Client: The target is an Asp23 family protein from Pseudonocardiales, possibly a single domain of it.

Target sequence: MGAADRDPADGADPTEFAEVVARAVTEHPAVARLDGGPHGVIATHLPGRRVVGVRALERGEPVEVGVVLRWGHSLPRVADELRERVRAVAGHVPVDVTITGVTAPTEETDGSGHPS

Starting nanobody, numbered sequentially along the chain: DVQLVESGGGLVNPGGSLRLSCAASGRTLSTYTTGWFRQAPGKEREFVVAITPNDIIVDAVSLEGRFTISRDNAKNTVYLQINSLRPEDTAVYYCASGGRAPLRILVVEDFYDYWGQGTLVTVSS

Structure prediction before any mutation:
């Protein structure tokens, strides 16, 4: 009865706004991962869970993102690019990008392999 | 066949930190969701944190951000960093792998189709 009674299939549910913002951020090639910051405070609270590294409560309100970037990128340029990507899905709102770290060169093994 | 092997458990002092590893074979973790669960003595297994193929991270509200997840694609390994350890964090920690799903499903045990055998973390007092 237990876990087998759960209804995991809600495939028709709309994508939550925080997930949309998180996807826009993670699709940037310089982003290694989302990150909630030193105390995990950059997050969206949802029933029973949090989306880490994105604070995106409602469309039309300010957004905060925390990221670890891949090595070899201009941090100010990437931050500007991330703000533009977030605004493309969130609208003309304040967007705060916090870069919490940068990966070491030996951690990167993706197909690009090059800093840009 | 898919195998997940957790390691890094042990005895630690309160306030300390620990990093657990989940090494996978038979499945490329960068294209699947990986989650961490834990089971304390006498309690039901509970969700800790998960990372999606798109690097979206979902964690349990009750853990106050003390548990962070990362993935090293070159090593096909997922890590769980546990900070500010408390006696109540004593548990067997399990790594699990599942497909793609909406984020609300990632907290549900039945979503995950492969599980490791677990690694014990004991926080002394």
């Amino acid at each position: 009865m237990g876990a087998a009674d759960r209804d995991p299939a809600d495939g028709a549910d709309p994508t939550e706004f925080a997930e949309v913002v998180a996807r826009a951020v993670t699709e940037h090639p310089a982003v290694a991962r989302l990150d909630g910051g030193p105390h995990g405070v950059i997050a969206t609270h949802l029933p029973g869970r949090r989306v880490v590294g994105v604070r995106a409560l409602e469309r039309g309100e300010p957004v905060e993102v925390g990221v670890v970037l891949r090595w070899g990128h201009s941090l100010p340029r990437v931050a500007d690019e991330l703000r533009e990507r977030v605004r493309a899905v969130a609208g003309h709102v304040p967007v705060d990008v916090t870069i919490t770290g940068v990966t070491a060169p030996t951690e990167e093994t993706d197909g690009s392999g090059h800093p840009s | 066949d898919v195998q997940l092997v957790e390691s890094g458990g042990g005895l630690v002092n309160p306030g300390g930190s620990l990093r657990l590893s989940c090494a996978a074979s038979g499945r490329t973790l960068s294209t699947y969701t990986t989650g961490w669960f834990r089971q304390a003595p006498g309690k039901e297994r509970e969700f800790v944190v998960a990372i999606t193929p798109n690097d979206i991270i979902v964690d349990a509200v009750s853990l106050e951000g003390r548990f962070t997840i990362s993935r090293d694609n070159a090593k096909n390994t997922v890590y769980l960093q546990i900070n500010s350890l408390r006696p109540e964090d004593t548990a067997v920690y399990y790594c699990a792998s599942g497909g793609r799903a909406p984020l609300r499903i990632l907290v549900v045990e039945d979503f995950y189709d492969y599980w490791g055998q677990g690694t014990l973390v004991t926080v002394s007092s």

Consultant: All structures and effects on binding here are computational predictions, not measurements.

Client: The first mutant combines D55R in CDR2 with I105M in CDR3. The binder's Asp55 only grazes target Thr26, Ala32 and Leu34, and Ile105 has no lasting contact. What happens?

Consultant: It outperforms the starting nanobody in silico and becomes the working design. The pose shifts, and Arg55 hydrogen-bonds to the target backbone at Thr26, Val31 and Ala32 and rests against Thr26 and Asp110, despite the like charge of target Arg70 nearby. Met105 stays off the target. Arginine's reach may help, but the two mutations are not separated.

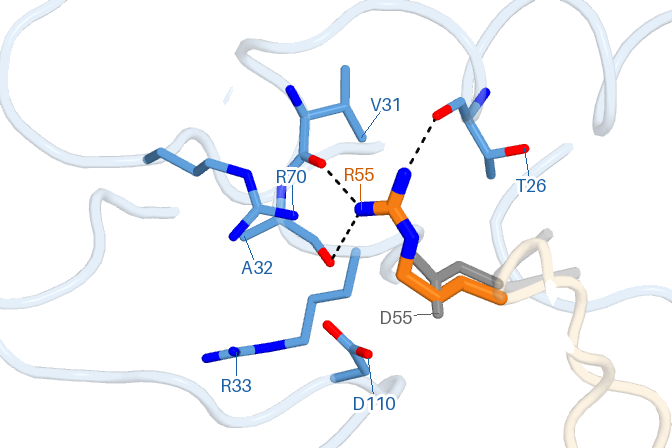
D55R by target Thr26, Val31, Ala32 and Arg70, with the old side chain gray, the new one orange and target residues blue. The close-ups each come from a single predicted structure, whose polar contacts are dashed; the text counts only contacts that most of the models share.

Client: What about T33S in CDR1, where the binder's Thr33 makes no persistent target contact?

Consultant: It is computed to be neutral, so the working design stays. Ser33 is also off the interface, where losing a methyl group probably matters little.

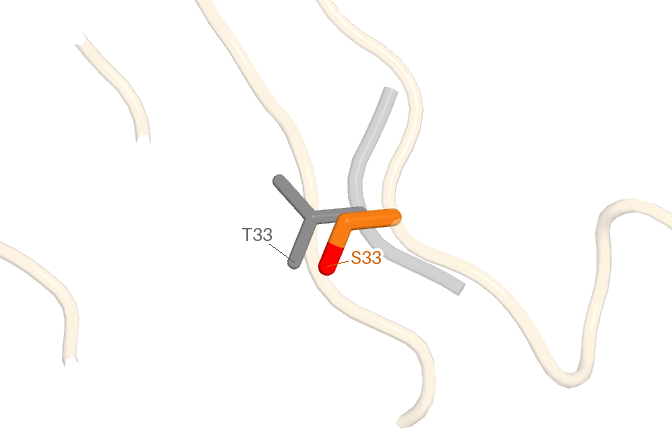
T33S, with no target residue near enough to draw.

Client: Next come N54L and D59E in CDR2, with P102R in CDR3. Asn54 has a backbone hydrogen bond with target Thr26, and Pro102 brushes target Glu19. Asp59 pairs backbones and forms a salt bridge with target Arg50, also touching Val52.

Consultant: This mutant is computed to be strongly unfavorable. Yet Leu54 and Glu59 keep the old contacts, Arg102 forms a salt bridge with target Glu16 and touches Arg6, and binder Leu103 gains a backbone hydrogen bond with Glu19. Binder Val107 does leave target Arg49, but the contacts hardly explain so large a drop.

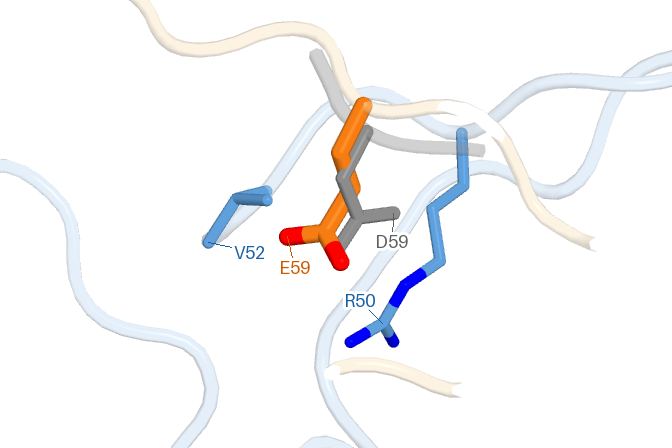
D59E beside target Arg50 and Val52.

Client: And N54P, R55K and I56Q, all in CDR2? Asn54 and Arg55 make the hydrogen bonds around target Thr26, while Ile56 lies against Ala22 and Arg23 on the target's helix.

Consultant: The mutant underperforms badly in silico, with no reliable binding pose. Proline restricts the backbone, lysine offers fewer hydrogen bonds than arginine, and glutamine makes a hydrophobic contact polar. Any of these could contribute.

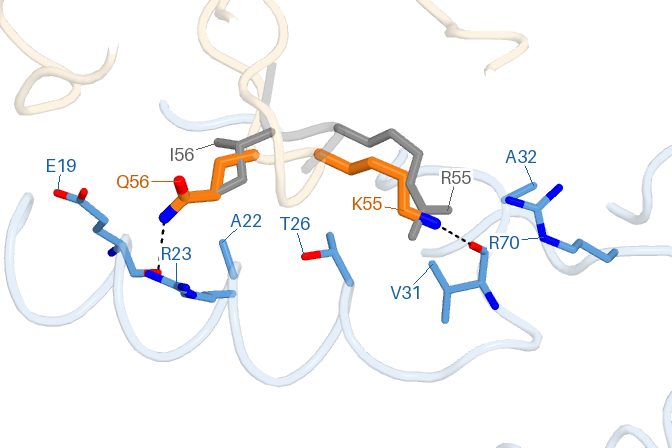
R55K and I56Q near target Ala22, Arg23, Thr26, Val31 and Ala32.

Client: How does V108R fare? The binder's Val108, in CDR3, has no regular contact with the target.

Consultant: It is computed to be highly unfavorable, and the placement of the nanobody becomes uncertain. The contacts offer no explanation, though an indirect effect on the loop's shape is possible in this design.

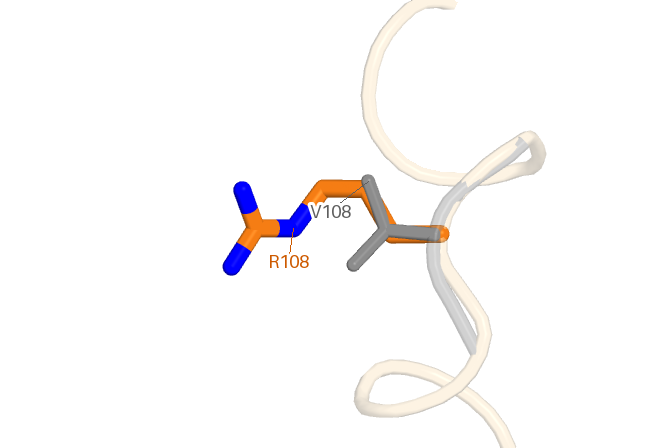
V108R laid onto the earlier pose, with no target residue close enough to show.

Client: Take I56P, I57L and V58I in CDR2. Ile56 touches target Ala22 and Arg23, Ile57 pairs backbones with target Val52 and touches Gly111, and Val58 leans on target Arg49.

Consultant: Together they underperform by a wide margin in silico, leaving no dependable pose. This stretch runs along a target strand. Proline lacks a backbone NH, and leucine favors strands less than isoleucine, so the pairing may suffer, though no single mutation can be blamed.

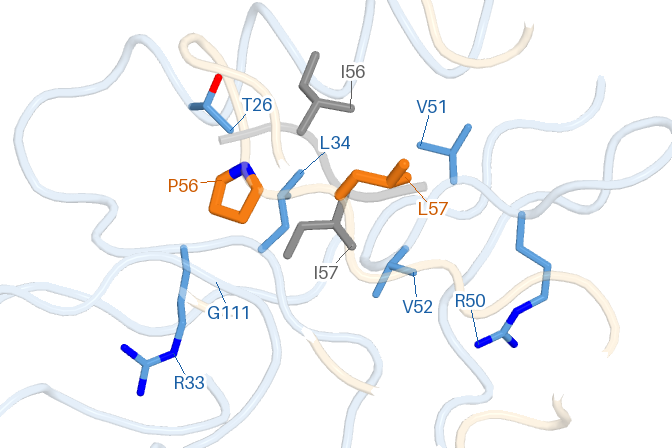
I57L and I56P laid onto the earlier pose, near target Thr26, Leu34 and Val52.

Client: What of D59Y alone? It replaces the binder aspartate that touches target Val52 and holds Arg50 through both backbone and charge.

Consultant: That is computed to be very unfavorable, and no convincing complex emerges. Tyrosine cannot make the salt bridge, and its ring may fit poorly beside the paired strands.

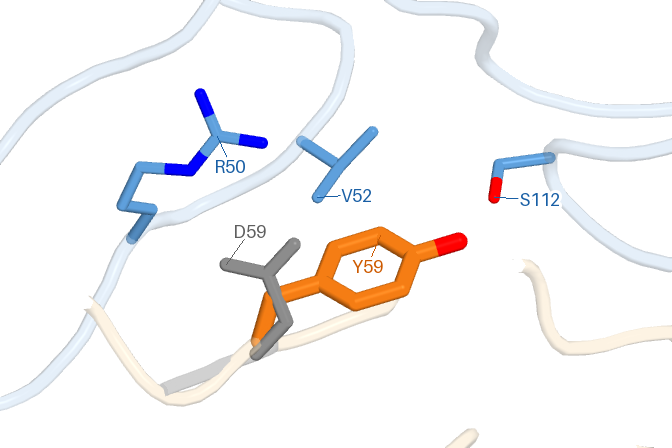
D59Y laid onto the earlier pose, by target Arg50, Val52 and Ser112.

Client: Another mutant has I57L and V58G, plus R104K in CDR3. Ile57 and Val58 sit at target Val52 and Arg49, and Arg104 forms a salt bridge with target Asp13.

Consultant: It underperforms severely in silico, without a trustworthy pose. Lysine keeps the charge, whereas glycine removes a packing side chain and loosens the backbone. I suspect the strand, but the mutations' separate effects are unknown.

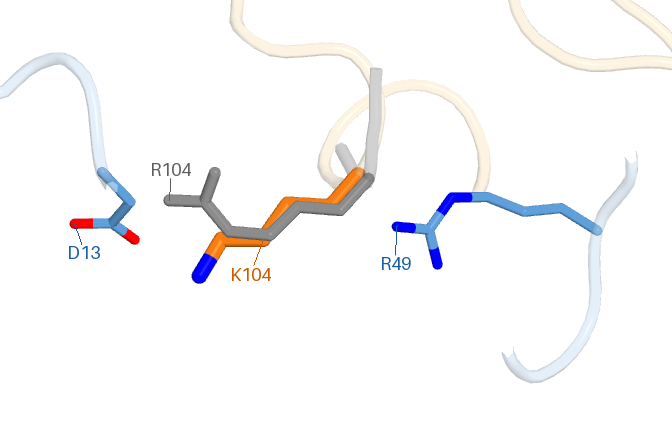
R104K laid onto the earlier pose, with target Asp13 and Arg49.

Client: Suppose N54L comes with P102V. Asn54 has its backbone bond with target Thr26, and Pro102 skims target Glu19.

Consultant: The pair is computed to be unfavorable. Leu54 keeps the bond and adds contact with target Arg23, while Val102 still only skims Glu19. Leucine may be too exposed, or the loop may miss proline's rigidity; the contacts do not settle it.

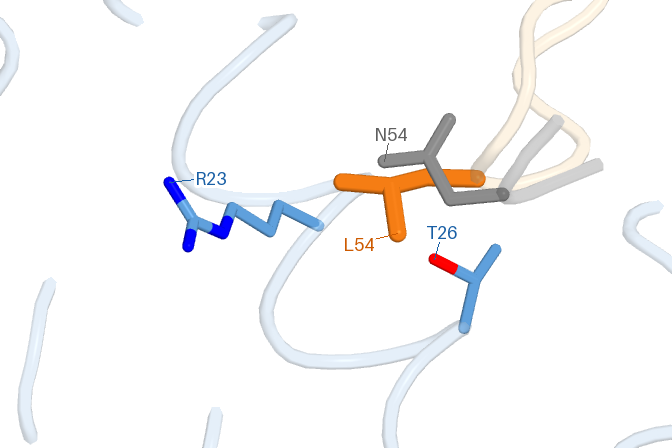
N54L next to target Arg23 and Thr26.

Client: And V107Y in CDR3, where the binder's valine rests on target Arg49?

Consultant: It underperforms the working design in silico. Tyr107 keeps that contact and even adds a hydrogen bond to Arg49. Perhaps the ring is harder to accommodate than a compact valine, and an exposed hydrogen bond, competing with water, repays little.

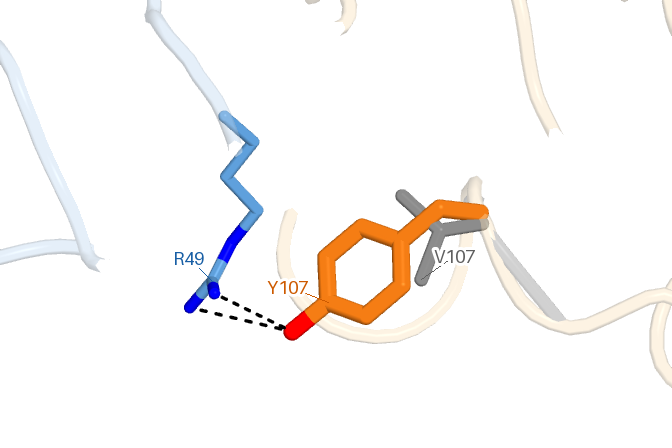
V107Y beside target Arg49.

Client: What does D59G do? Again the binder residue is the aspartate paired with target Arg50 and touching Val52.

Consultant: It is computed to be heavily unfavorable, with no settled pose. Small glycine and bulky tyrosine both fare poorly here, which suggests that the shared loss of the acidic side chain matters.

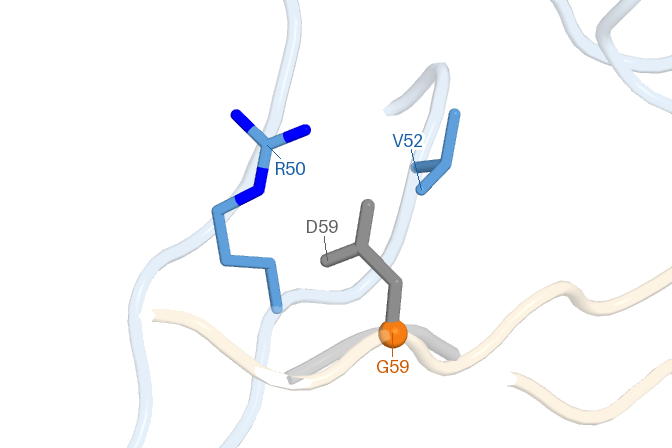
D59G laid onto the earlier pose, by target Arg50 and Val52.

Client: Now R55W with L103F. Arg55 bonds to the target backbone at Thr26, Val31 and Ala32, and Leu103 in CDR3 nestles against target Glu19 and Val51.

Consultant: In silico, this mutant underperforms greatly. The pose moves, and Trp55 lies on target Ala32 and Arg33 without those hydrogen bonds. Phe103 touches target Pro14 and Glu19 but not Val51, and binder Val61 leaves target Gly48. Either ring may be too bulky for its site.

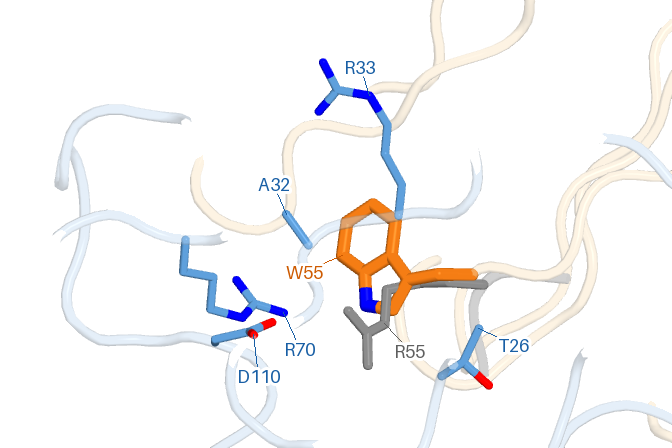
R55W near target Thr26, Ala32 and Arg33, with the old binder laid onto the new pose.

Client: What about T33S, R55G and V108R together? Of the binder's old residues, only Arg55 engages the target, through those same hydrogen bonds and contacts with Thr26 and Asp110.

Consultant: The combination is computed to be favorable, and all three mutations enter the working design. In a shifted pose, Gly55 makes a backbone-to-backbone hydrogen bond with target Leu34. Binder Ile51 and Ile57 gain contact with target Arg33, and Ile56 with Thr26, while Asn54 loses its Thr26 bond and Val61 leaves target Gly48. Ser33 and Arg108 stay off the target.

Glycine may let CDR2 settle closer, though it is not tested alone. V108R by itself is computed to be highly unfavorable, so its effect appears to depend on context.

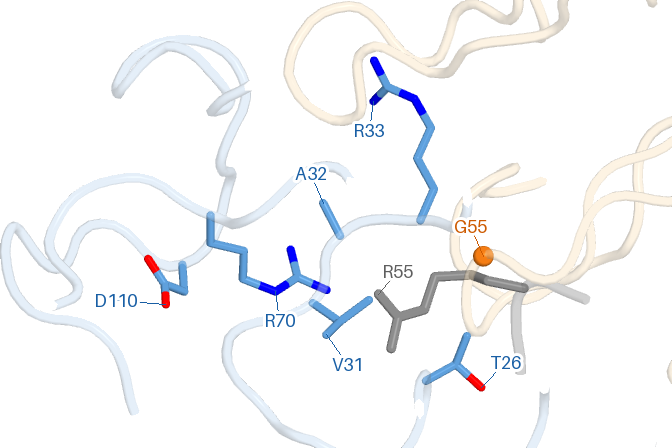
R55G near target Thr26, Val31, Ala32 and Arg33.

Client: Then there is I56M. In this working design, Ile56 touches target Ala22, Thr26 and Leu34.

Consultant: It outperforms that design in silico and is carried forward. Met56 lies along the target helix at Ala22, Arg23 and Thr26. Binder Leu103 gains a backbone hydrogen bond with target Glu19 and contact with Val51, while Arg104 loses its salt bridge to target Asp13. A flexible, unbranched hydrophobic side chain probably follows the helix surface better.

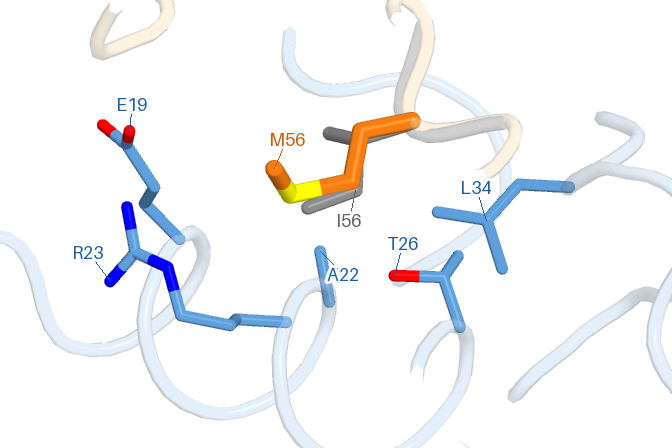
I56M beside target Ala22, Arg23, Thr26 and Leu34.

Client: How about L103Y with F111D, both in CDR3? Leu103 has those contacts with target Glu19 and Val51, and Phe111 has no consistent target contact.

Consultant: They are computed to be sharply unfavorable, and no clear pose remains. Tyrosine may crowd leucine's site, as phenylalanine may, or aspartate may disrupt the nanobody's own packing.

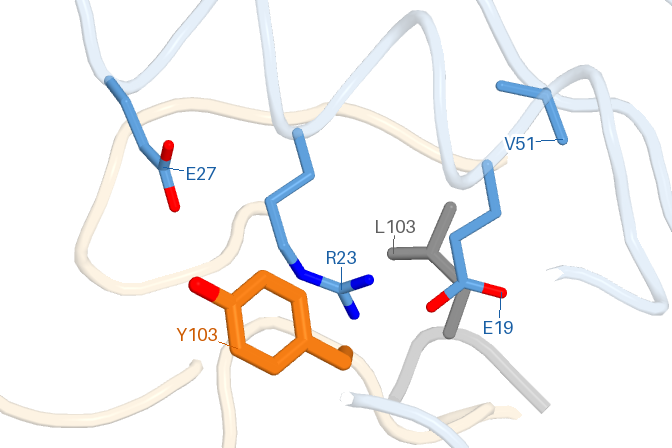
L103Y laid onto the earlier pose, near target Glu19, Arg23 and Val51.

Client: Which design is best overall?

Consultant: The one carrying T33S, D55G, I56M, I105M and V108R. It far outperforms the starting nanobody in silico, with a confidently predicted interface.

Final sequence: DVQLVESGGGLVNPGGSLRLSCAASGRTLSTYSTGWFRQAPGKEREFVVAITPNGMIVDAVSLEGRFTISRDNAKNTVYLQINSLRPEDTAVYYCASGGRAPLRMLVREDFYDYWGQGTLVTVSS

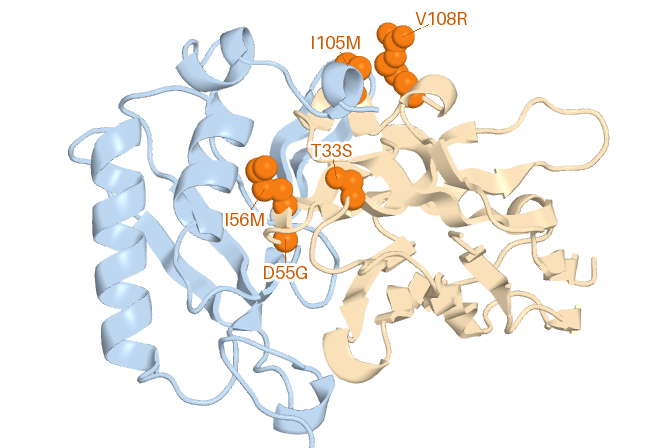
The final complex, target pale blue and binder pale orange, with side chains that differ from the start as orange spheres.

Client: So what does this target want from a binder?

Consultant: The predictions favor a CDR2 that pairs backbones with the target: Gly55 with Leu34, Ile57 with Val52, and Asp59 with Arg50, where the short acidic side chain adds a salt bridge. They favor flexible, hydrophobic methionine at binder position 56, against the helix at Ala22, Arg23 and Thr26.

Around that core, aliphatic binder side chains cover the target: Ile51 and Ile57 on Arg33, Val58, Val61 and Val107 on Arg49, and Leu103 on Glu19 and Val51. Framework Asp72, Asn73 and Ala74 also meet target Glu107, despite Asp72's like charge, but no mutant probes them.

The predictions argue against removing the acid at binder position 59 or putting tyrosine at 107. With less certainty, since these come in combinations, they discourage proline or extra glycine at 56 to 58, proline or leucine at 54, and aromatic rings at 55 or 103.